An aspartate in a loop of the target, next to a leucine, lay at the heart of the site addressed by this antibody Fv. The target was a segment of human RNA-binding protein 33 (UniProt Q96EV2). All structures were computed, and every binding outcome was inferred from them rather than measured.

Target sequence: CVVSVEGLSSSTTDAQLKSLLMSVGPIQSLQMLPQQRKAIAKFKEPAHALAFQQKFHRHMIDLSHINVALIVE

Starting antibody sequence: VH: QVQLVQSGGGLVQPGGSLRLSCAASGFTFRSYTMHWVRQAPGKGLEWVSGISGNGNDTHYADSVKGRFTISRDNSKNTVNLQMNSLRAEDTAVYYCARGPLWSSGYFDYWGQGTLVTVSS VL: DVVMTQSPLSLPVTLGQPASISCRSSQSLEHSSGETYLDWYVQKPGQSPQLLIYLGSNRASGVPDRISGSGSGTDFTLRISRVEAEDVGVYYCMQALQTPYTFGQGTKLEIK

The two are predicted to dock like this:
């Protein structure tokens, strides 16, 4: 249910990223780690976490390619 | 109404400098990437430079790297291109263009173009 | 850098007839999501470039249905089903997969 998103532009806000995550499915939590250019999000359903990773891994956001990884809990 | 209005340009000798400006209105400027694309007389389009929404990430074509600097002022809704050490091959019409924050390419609005001529 | 190659470079067309422009990239423009990072632009005489197609096949606002984009991987096509006088201009493909963004050489569409 958990993804990490790395390589985020410093311009990316929590509201913007939340909107992107929710375009795939409902989320349980979002933690922004802007100093690391990173965020950690938990989806309510594991299938949505997989779908988000498949859709957005290496997607370009704000002229930066992001890396989306599934986190094993 | 999205508008991109350019200023600057003109005639300059080789080795000289110019600063181009592009004033944006009608949209939330900081939520978009901004780009410069040039077109030499009778030639095709060449992407020159791009800048992230907050201005902290910049990208350049190899042909201008080290000579050109893209910057933006989000309080004034402007993007600028400082062009130093100009060469004859930099002669072109320069366009500013708006790109998305959440995707890539997709230059949906362009400025009117500004002619830069580098000649002795 | 990703090299974009267009053909033909000159395209004379009779009014009302179809036109096709080919664009080929030196590497795949497909993202793992299935999206294709290819744009098409037109520059009409005396004007700034205008976006026609983004993400391979999506029409920009105001672009008529007779203009379409298709293709995948490294081979892409812009089609105009019935050429009108307003279609005169130079058409460019651009890869948007990575910076530096790179354009094809342009295809000049003319009415013969």
């Amino acid at each position: 249910c958990v993804v990490s998103v790395e390589g985020l532009s410093s311009s990316t806000t929590d509201a913007q990223l939340k909107s992107l995550l929710m375009s795939v499915g409902p989320i349980q939590s979002l933690q922004m780690l802007p100093q690391q250019r990173k965020a950690i999000a938990k989806f309510k359903e594991p299938a949505h976490a997989l779908a988000f990773q498949q859709k957005f891994h290496r997607h370009m956001i704000d002229l930066s390619h992001i890396n989306v990884a599934l986190i094993v809990e | 109404q999205v508008q991109l209005v350019q200023s600057g340009g003109g005639l300059v000798q080789p080795g000289g400098s110019l600063r181009l400006s592009c004033a944006a209105s009608g949209f939330t400027f900081r939520s978009y990437t901004m780009h410069w694309v040039r077109q030499a007389p009778g030639k095709g389009l060449e992407w020159v430079s791009g800048i992230s929404g907050n201005g902290n990430d910049t990208h350049y074509a190899d042909s201008v790297k080290g000579r050109f600097t893209i910057s933006r002022d989000n309080s004034k809704n402007t993007v600028n291109l400082q062009m130093n050490s100009l060469r004859a091959e930099d002669t072109a019409v320069y366009y500013c263009a708006r790109g998305p924050l959440w995707s890539s390419g997709y230059f949906d609005y362009w400025g009117q173009g500004t002619l830069v001529t580098v000649s002795s | 850098d990703v090299v974009m190659t267009q053909s033909p470079l000159s395209l004379p067309v009779t009014l009302g007839q179809p036109a096709s422009i080919s664009c080929r990239s030196s590497q795949s423009l497909e993202h793992s999501s299935g999206e294709t990072y290819l744009d098409w632009y037109v520059q009409k005489p005396g004007q700034s470039p205008q976006l026609l197609i983004y993400l391979g096949s999506n029409r920009a606002s105001g672009v008529p249905d007779r203009i379409s984009g298709s293709g995948s991987g490294t081979d892409f096509t812009l089609r105009i089903s019935r050429v009108e006088a307003e279609d005169v201009g130079v058409y460019y493909c651009m890869q948007a997969l990575q910076t530096p963004y790179t354009f094809g050489q342009g295809t000049k569409l003319e009415i013969k």

Residues were numbered sequentially along each chain, not by an antibody convention. In the starting model, target Asp62 was held by heavy-chain Thr33, Gly53 and Leu101, and target Leu63 by heavy-chain Thr33, His35 and His59 and light-chain Tyr101. The second heavy-chain binding loop, CDR-H2, also reached target Ser10, Ser11 and Arg37. Each candidate carried one replacement and was compared with the parent sequence, meaning the best design up to that point.

The first candidate changed light-chain histidine 31 to threonine, and predicted binding stayed about the same. The histidine had rested against target Phe56 and His59 and formed hydrogen bonds to the backbone of target His57 and His59. The shorter threonine made no consistent contact, although hydrogen bonds appeared elsewhere, from heavy-chain Asn54 to the target Ser10 backbone and from heavy-chain Asp57 to target Ser9. Either these compensated or the histidine contributed less than its contacts suggested. The parent sequence was kept.

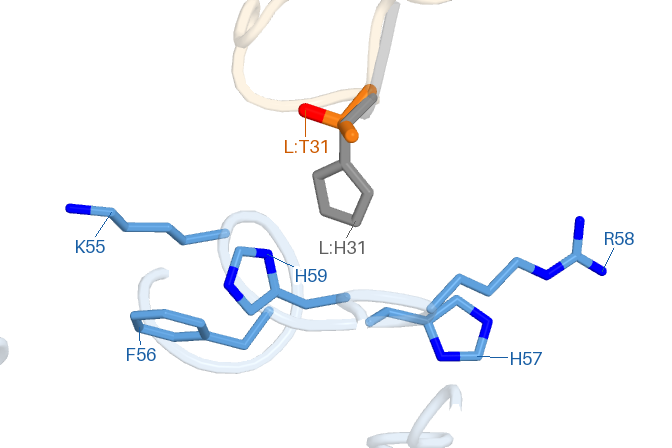
Light-chain histidine 31 (gray) to threonine (orange), with target residues Lys55 through His59 in blue. Each close-up shows one of several predicted models, with close polar atoms joined by dashes; the discussion ignores those that don't recur across predictions.

Changing heavy-chain leucine 101 to histidine, in CDR-H3, left the antibody about as likely to bind, by the model. The leucine had packed against target Asp62 and shared a backbone-to-backbone hydrogen bond with it. The histidine candidate could not be placed reliably on the target, so no contacts were available to explain the result, and it was not carried forward.

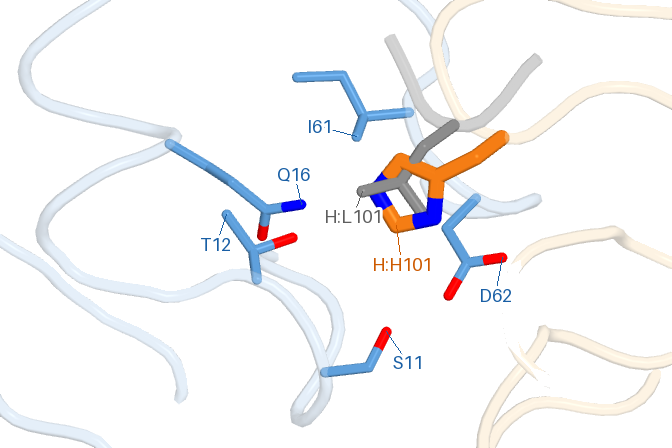
Heavy-chain leucine 101 to histidine, shown with target Ser11, Thr12, Gln16, Ile61 and Asp62.

A replacement of heavy-chain leucine 101 to valine also made little difference to computed binding. Valine preserved both the packing and the backbone hydrogen bond with target Asp62, so a smaller aliphatic side chain appeared sufficient for that role. Elsewhere, CDR-H2 lost its hydrogen bonds to target Ser10 and its salt bridge to target Arg37, while the gains included a salt bridge from light-chain Glu35 to target Lys55. Leucine remained in the parent sequence.

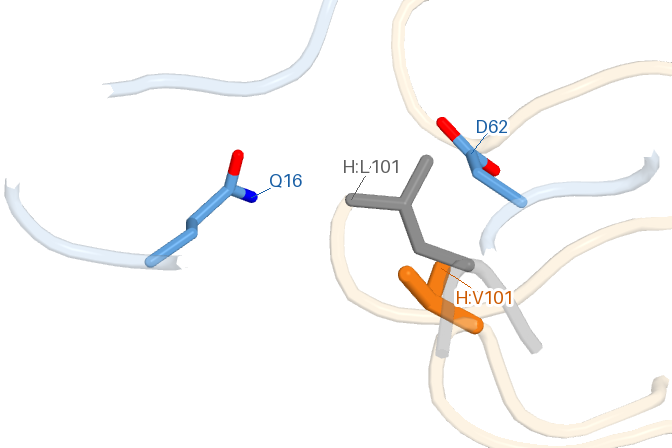
Heavy-chain leucine 101 to valine, shown with target Gln16 and Asp62.

The candidate that changed heavy-chain leucine 101 to tyrosine was predicted to bind more tightly. Tyrosine retained the contacts with target Asp62, extended the packing to target Gln16 and Ile61, and formed hydrogen bonds with target Ser11, Thr12 and Gln16. Its ring offered a broad nonpolar surface and its hydroxyl a partner for polar groups, a combination that probably suited a patch where an isoleucine adjoined a hydroxyl-rich loop. This candidate became the parent sequence.

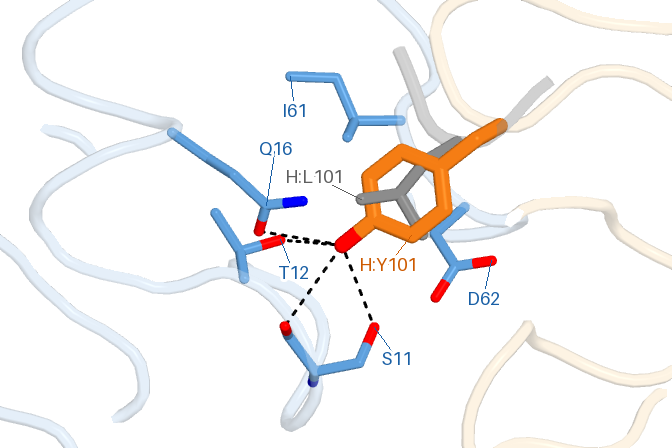
Heavy-chain leucine 101 to tyrosine, shown with target Ser11, Thr12, Gln16, Ile61 and Asp62.

On that background, heavy-chain asparagine 56 to serine left predicted binding essentially level. In the parent sequence this CDR-H2 asparagine now only grazed target Ser10, and the serine made similarly marginal contact with target Arg37. Nearby, heavy-chain Tyr101 gained a hydrogen bond to target Ser9 as heavy-chain Asp57 lost its own. One loosely engaged polar residue had apparently been exchanged for another, and the replacement was set aside.

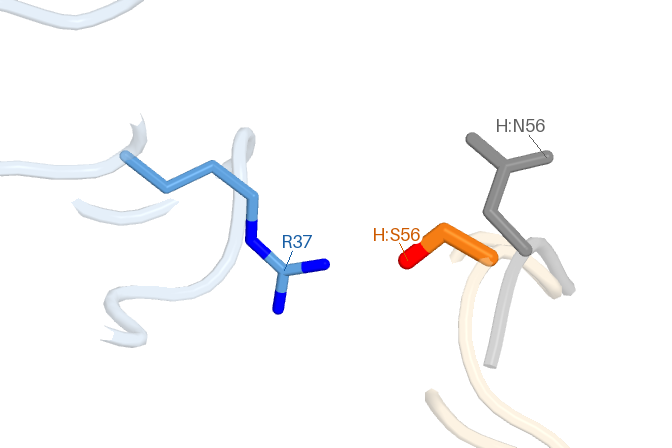
Heavy-chain asparagine 56 to serine, shown with target Arg37 and with the parent antibody superimposed on the new pose.

Computed binding was likewise unmoved by heavy-chain asparagine 56 to glutamate. The glutamate turned the glancing contact with target Ser10 into a hydrogen bond, and heavy-chain Ser52 settled against target Asp62. However, heavy-chain Asp57 lost its bond to target Ser9, and heavy-chain Tyr101 lost both its bond to the target Ser11 backbone and its packing against target Gln16. Gains and losses may have cancelled, and the parent sequence stood.

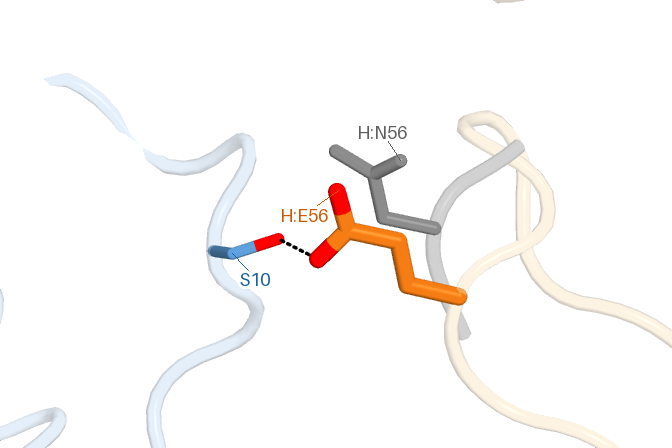
Heavy-chain asparagine 56 to glutamate, shown with target Ser10.

With heavy-chain asparagine 54 changed to histidine, the model found binding neither more nor less likely. The asparagine, also in CDR-H2, had hydrogen-bonded to target Ser10 and lain against target Ser11. Histidine kept only the latter contact, while heavy-chain Asp57 switched its hydrogen bond from target Ser9 to target Ser64. The asparagine's bond therefore seemed dispensable, but histidine offered no advantage and was not retained.

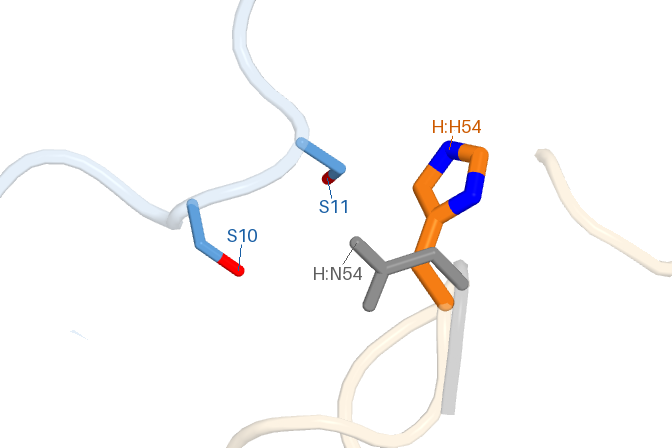
Heavy-chain asparagine 54 to histidine, shown with target Ser10 and Ser11.

The next replacement was heavy-chain asparagine 56 to aspartate, and computed binding went up. Aspartate formed a hydrogen bond to target Ser10, which the asparagine had only brushed, and a carboxylate is a good acceptor for a serine hydroxyl. Yet glutamate had made the same bond, with the same gains and losses elsewhere, to no benefit. The contacts thus did not explain the difference, although the shorter aspartate may have been easier to hold in position. It joined heavy-chain Tyr101 in the parent sequence.

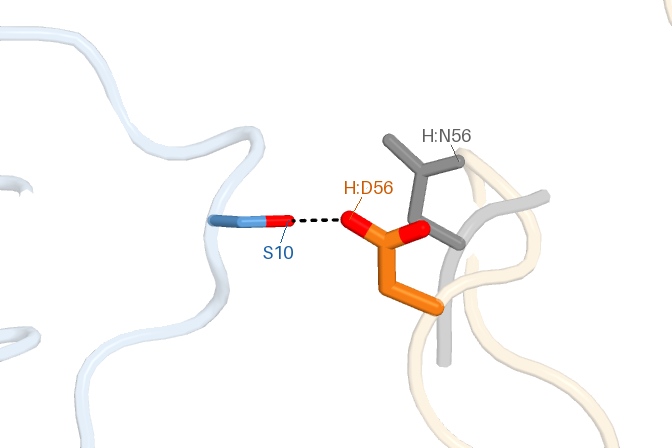
Heavy-chain asparagine 56 to aspartate, shown with target Ser10.

Changing heavy-chain asparagine 54 to alanine gave a candidate predicted to bind about as tightly as the new parent sequence. Alanine still touched target Ser11, but its methyl group could not reproduce the hydrogen bond to target Ser10. Heavy-chain Asp57 gained a bond to target Ser64. As with histidine, the amide appeared to be little missed, and the parent sequence was unchanged.

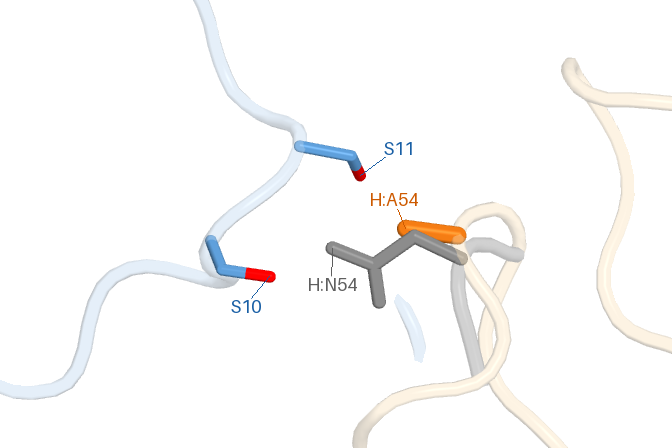
Heavy-chain asparagine 54 to alanine, shown with target Ser10 and Ser11.

When heavy-chain tyrosine 101 was changed to arginine, predicted binding was weaker. Arginine kept a hydrogen bond to target Ser11 and the existing contacts with target Asp62, and even added a salt bridge to that aspartate. It gave up the tyrosine's hydrogen bonds to target Thr12 and its packing against target Ile61. Heavy-chain Trp102 and light-chain Tyr37 also lost their bonds to target His59. Charge pairing apparently could not make up for the fit of the phenolic ring, and tyrosine was kept.

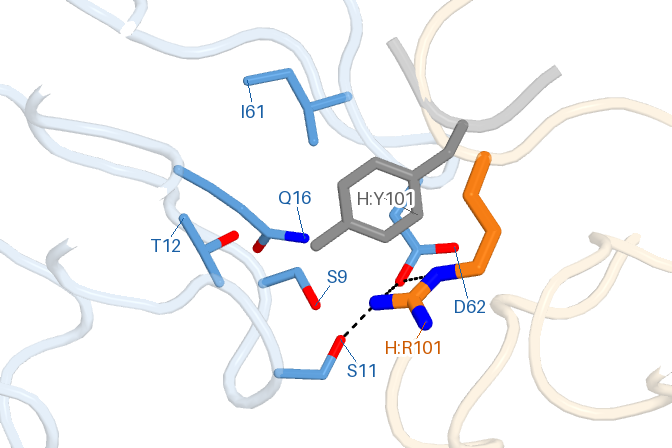
Heavy-chain tyrosine 101 to arginine, shown with target Ser9, Ser11, Thr12, Gln16, Ile61 and Asp62.

Heavy-chain asparagine 54 to leucine produced no appreciable shift in computed binding. Leucine, close to asparagine in size but nonpolar, lay against target Ser11 without bonding to target Ser10. Across the interface, light-chain His31 moved its packing from target His59 to target Phe56. Added hydrophobicity seemed to bring nothing beside these serines, and the replacement was dropped.

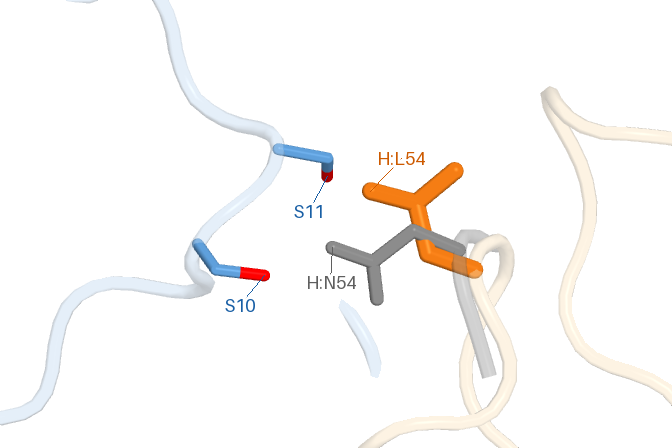
Heavy-chain asparagine 54 to leucine, shown with target Ser10 and Ser11.

The candidate carrying heavy-chain asparagine 54 to serine was more likely to bind, by the model. In place of the asparagine's contacts with target Ser10 and Ser11, serine formed hydrogen bonds to target Ser9 and Asp62, and its backbone bonded to that aspartate as well. Heavy-chain Asp56 gained a bond to the target Ser10 backbone, and heavy-chain Tyr101 gained one to target Ser9. Since alanine had been neutral, small size alone was an unlikely cause. More plausibly, a hydroxyl on a short side chain was well placed to bridge the two target loops. The parent sequence took on this serine.

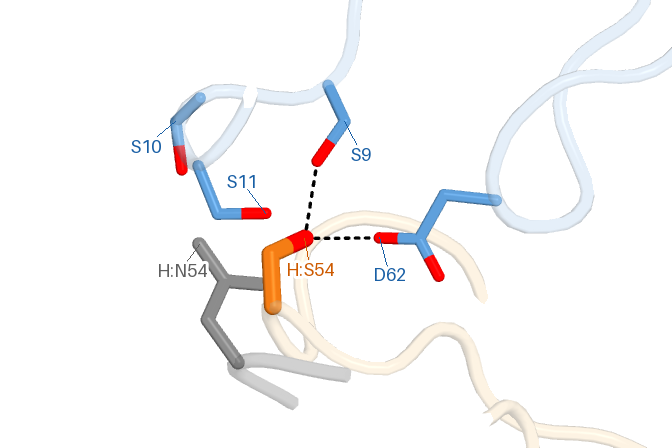
Heavy-chain asparagine 54 to serine, shown with target Ser9, Ser10, Ser11 and Asp62.

After heavy-chain tryptophan 102 was changed to glutamine, the antibody was predicted to bind far more weakly. This CDR-H3 tryptophan had packed against target Gln16 and Ile61 while its backbone bonded to target His59. The model gave no dependable arrangement for the glutamine candidate, so its contacts could not be compared. The large indole probably served as an anchor that a flexible polar side chain could not supply. Tryptophan stayed in the parent sequence.

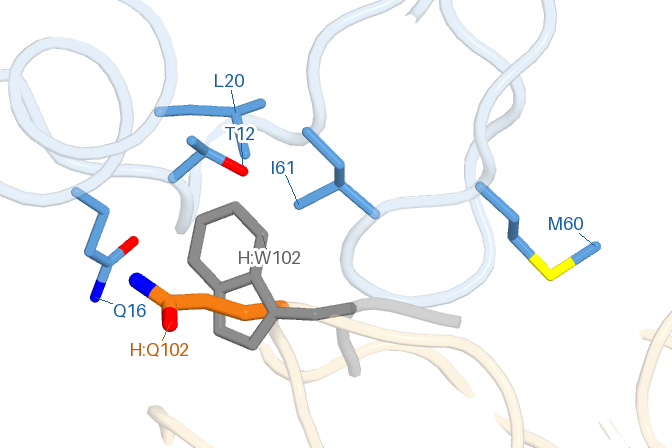
Heavy-chain tryptophan 102 to glutamine, shown with target Thr12, Gln16, Leu20, Met60 and Ile61.

With heavy-chain histidine 59 changed to arginine, in CDR-H2, computed binding went down. Both residues hydrogen-bonded to the backbone of target Leu63, but only histidine also packed against that leucine. Heavy-chain Ser54 additionally lost its bonds to target Ser9 and Asp62, and new contacts between light-chain His31 and target Arg58 evidently did not compensate. The compact ring may have both covered the leucine and helped to seat the loop. The replacement was not adopted.

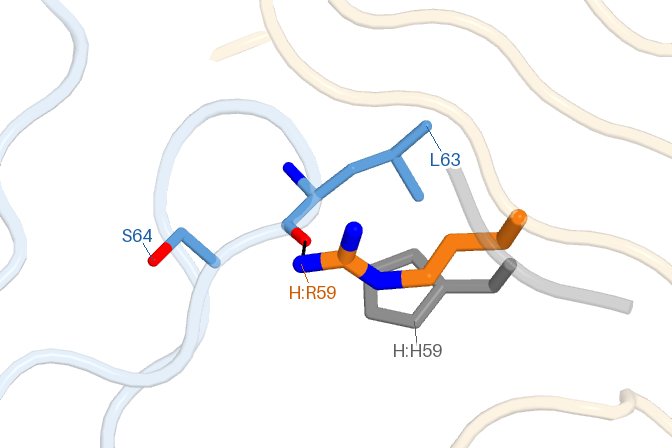
Heavy-chain histidine 59 to arginine, shown with target Leu63 and Ser64.

The best design of the series combined three heavy-chain replacements: asparagine 54 to serine, asparagine 56 to aspartate and leucine 101 to tyrosine. It was predicted to bind far more tightly than the starting antibody, although its interface was modelled with only moderate confidence.

Final antibody sequence: VH: QVQLVQSGGGLVQPGGSLRLSCAASGFTFRSYTMHWVRQAPGKGLEWVSGISGSGDDTHYADSVKGRFTISRDNSKNTVNLQMNSLRAEDTAVYYCARGPYWSSGYFDYWGQGTLVTVSS VL: DVVMTQSPLSLPVTLGQPASISCRSSQSLEHSSGETYLDWYVQKPGQSPQLLIYLGSNRASGVPDRISGSGSGTDFTLRISRVEAEDVGVYYCMQALQTPYTFGQGTKLEIK

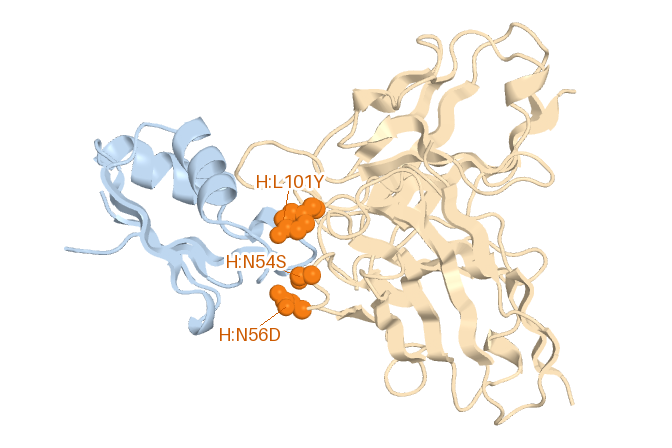
The whole final complex, with the target in pale blue, the antibody in pale orange and the side chains that differ from the start as orange spheres.

Overall, the predictions favored a binder that enclosed target Ile61, Asp62 and Leu63 while hydrogen-bonding to the target loop from Ser9 to Thr12. In CDR-H3 this meant two aromatic residues: heavy-chain Tyr101, which combined packing with polar contacts, and heavy-chain Trp102, which covered target Gln16 and Ile61. In CDR-H2 it meant short polar side chains, with heavy-chain Ser54 between target Ser9 and Asp62 and heavy-chain Asp56 at target Ser10, together with the ring of heavy-chain His59 against target Leu63. Light-chain position 31 tolerated threonine, and the other residues tried at heavy-chain positions 54 and 56 were accepted without benefit. The predictions disfavored arginine at heavy-chain position 59 or 101, even where it formed a salt bridge, and most of all the exchange of heavy-chain Trp102 for glutamine.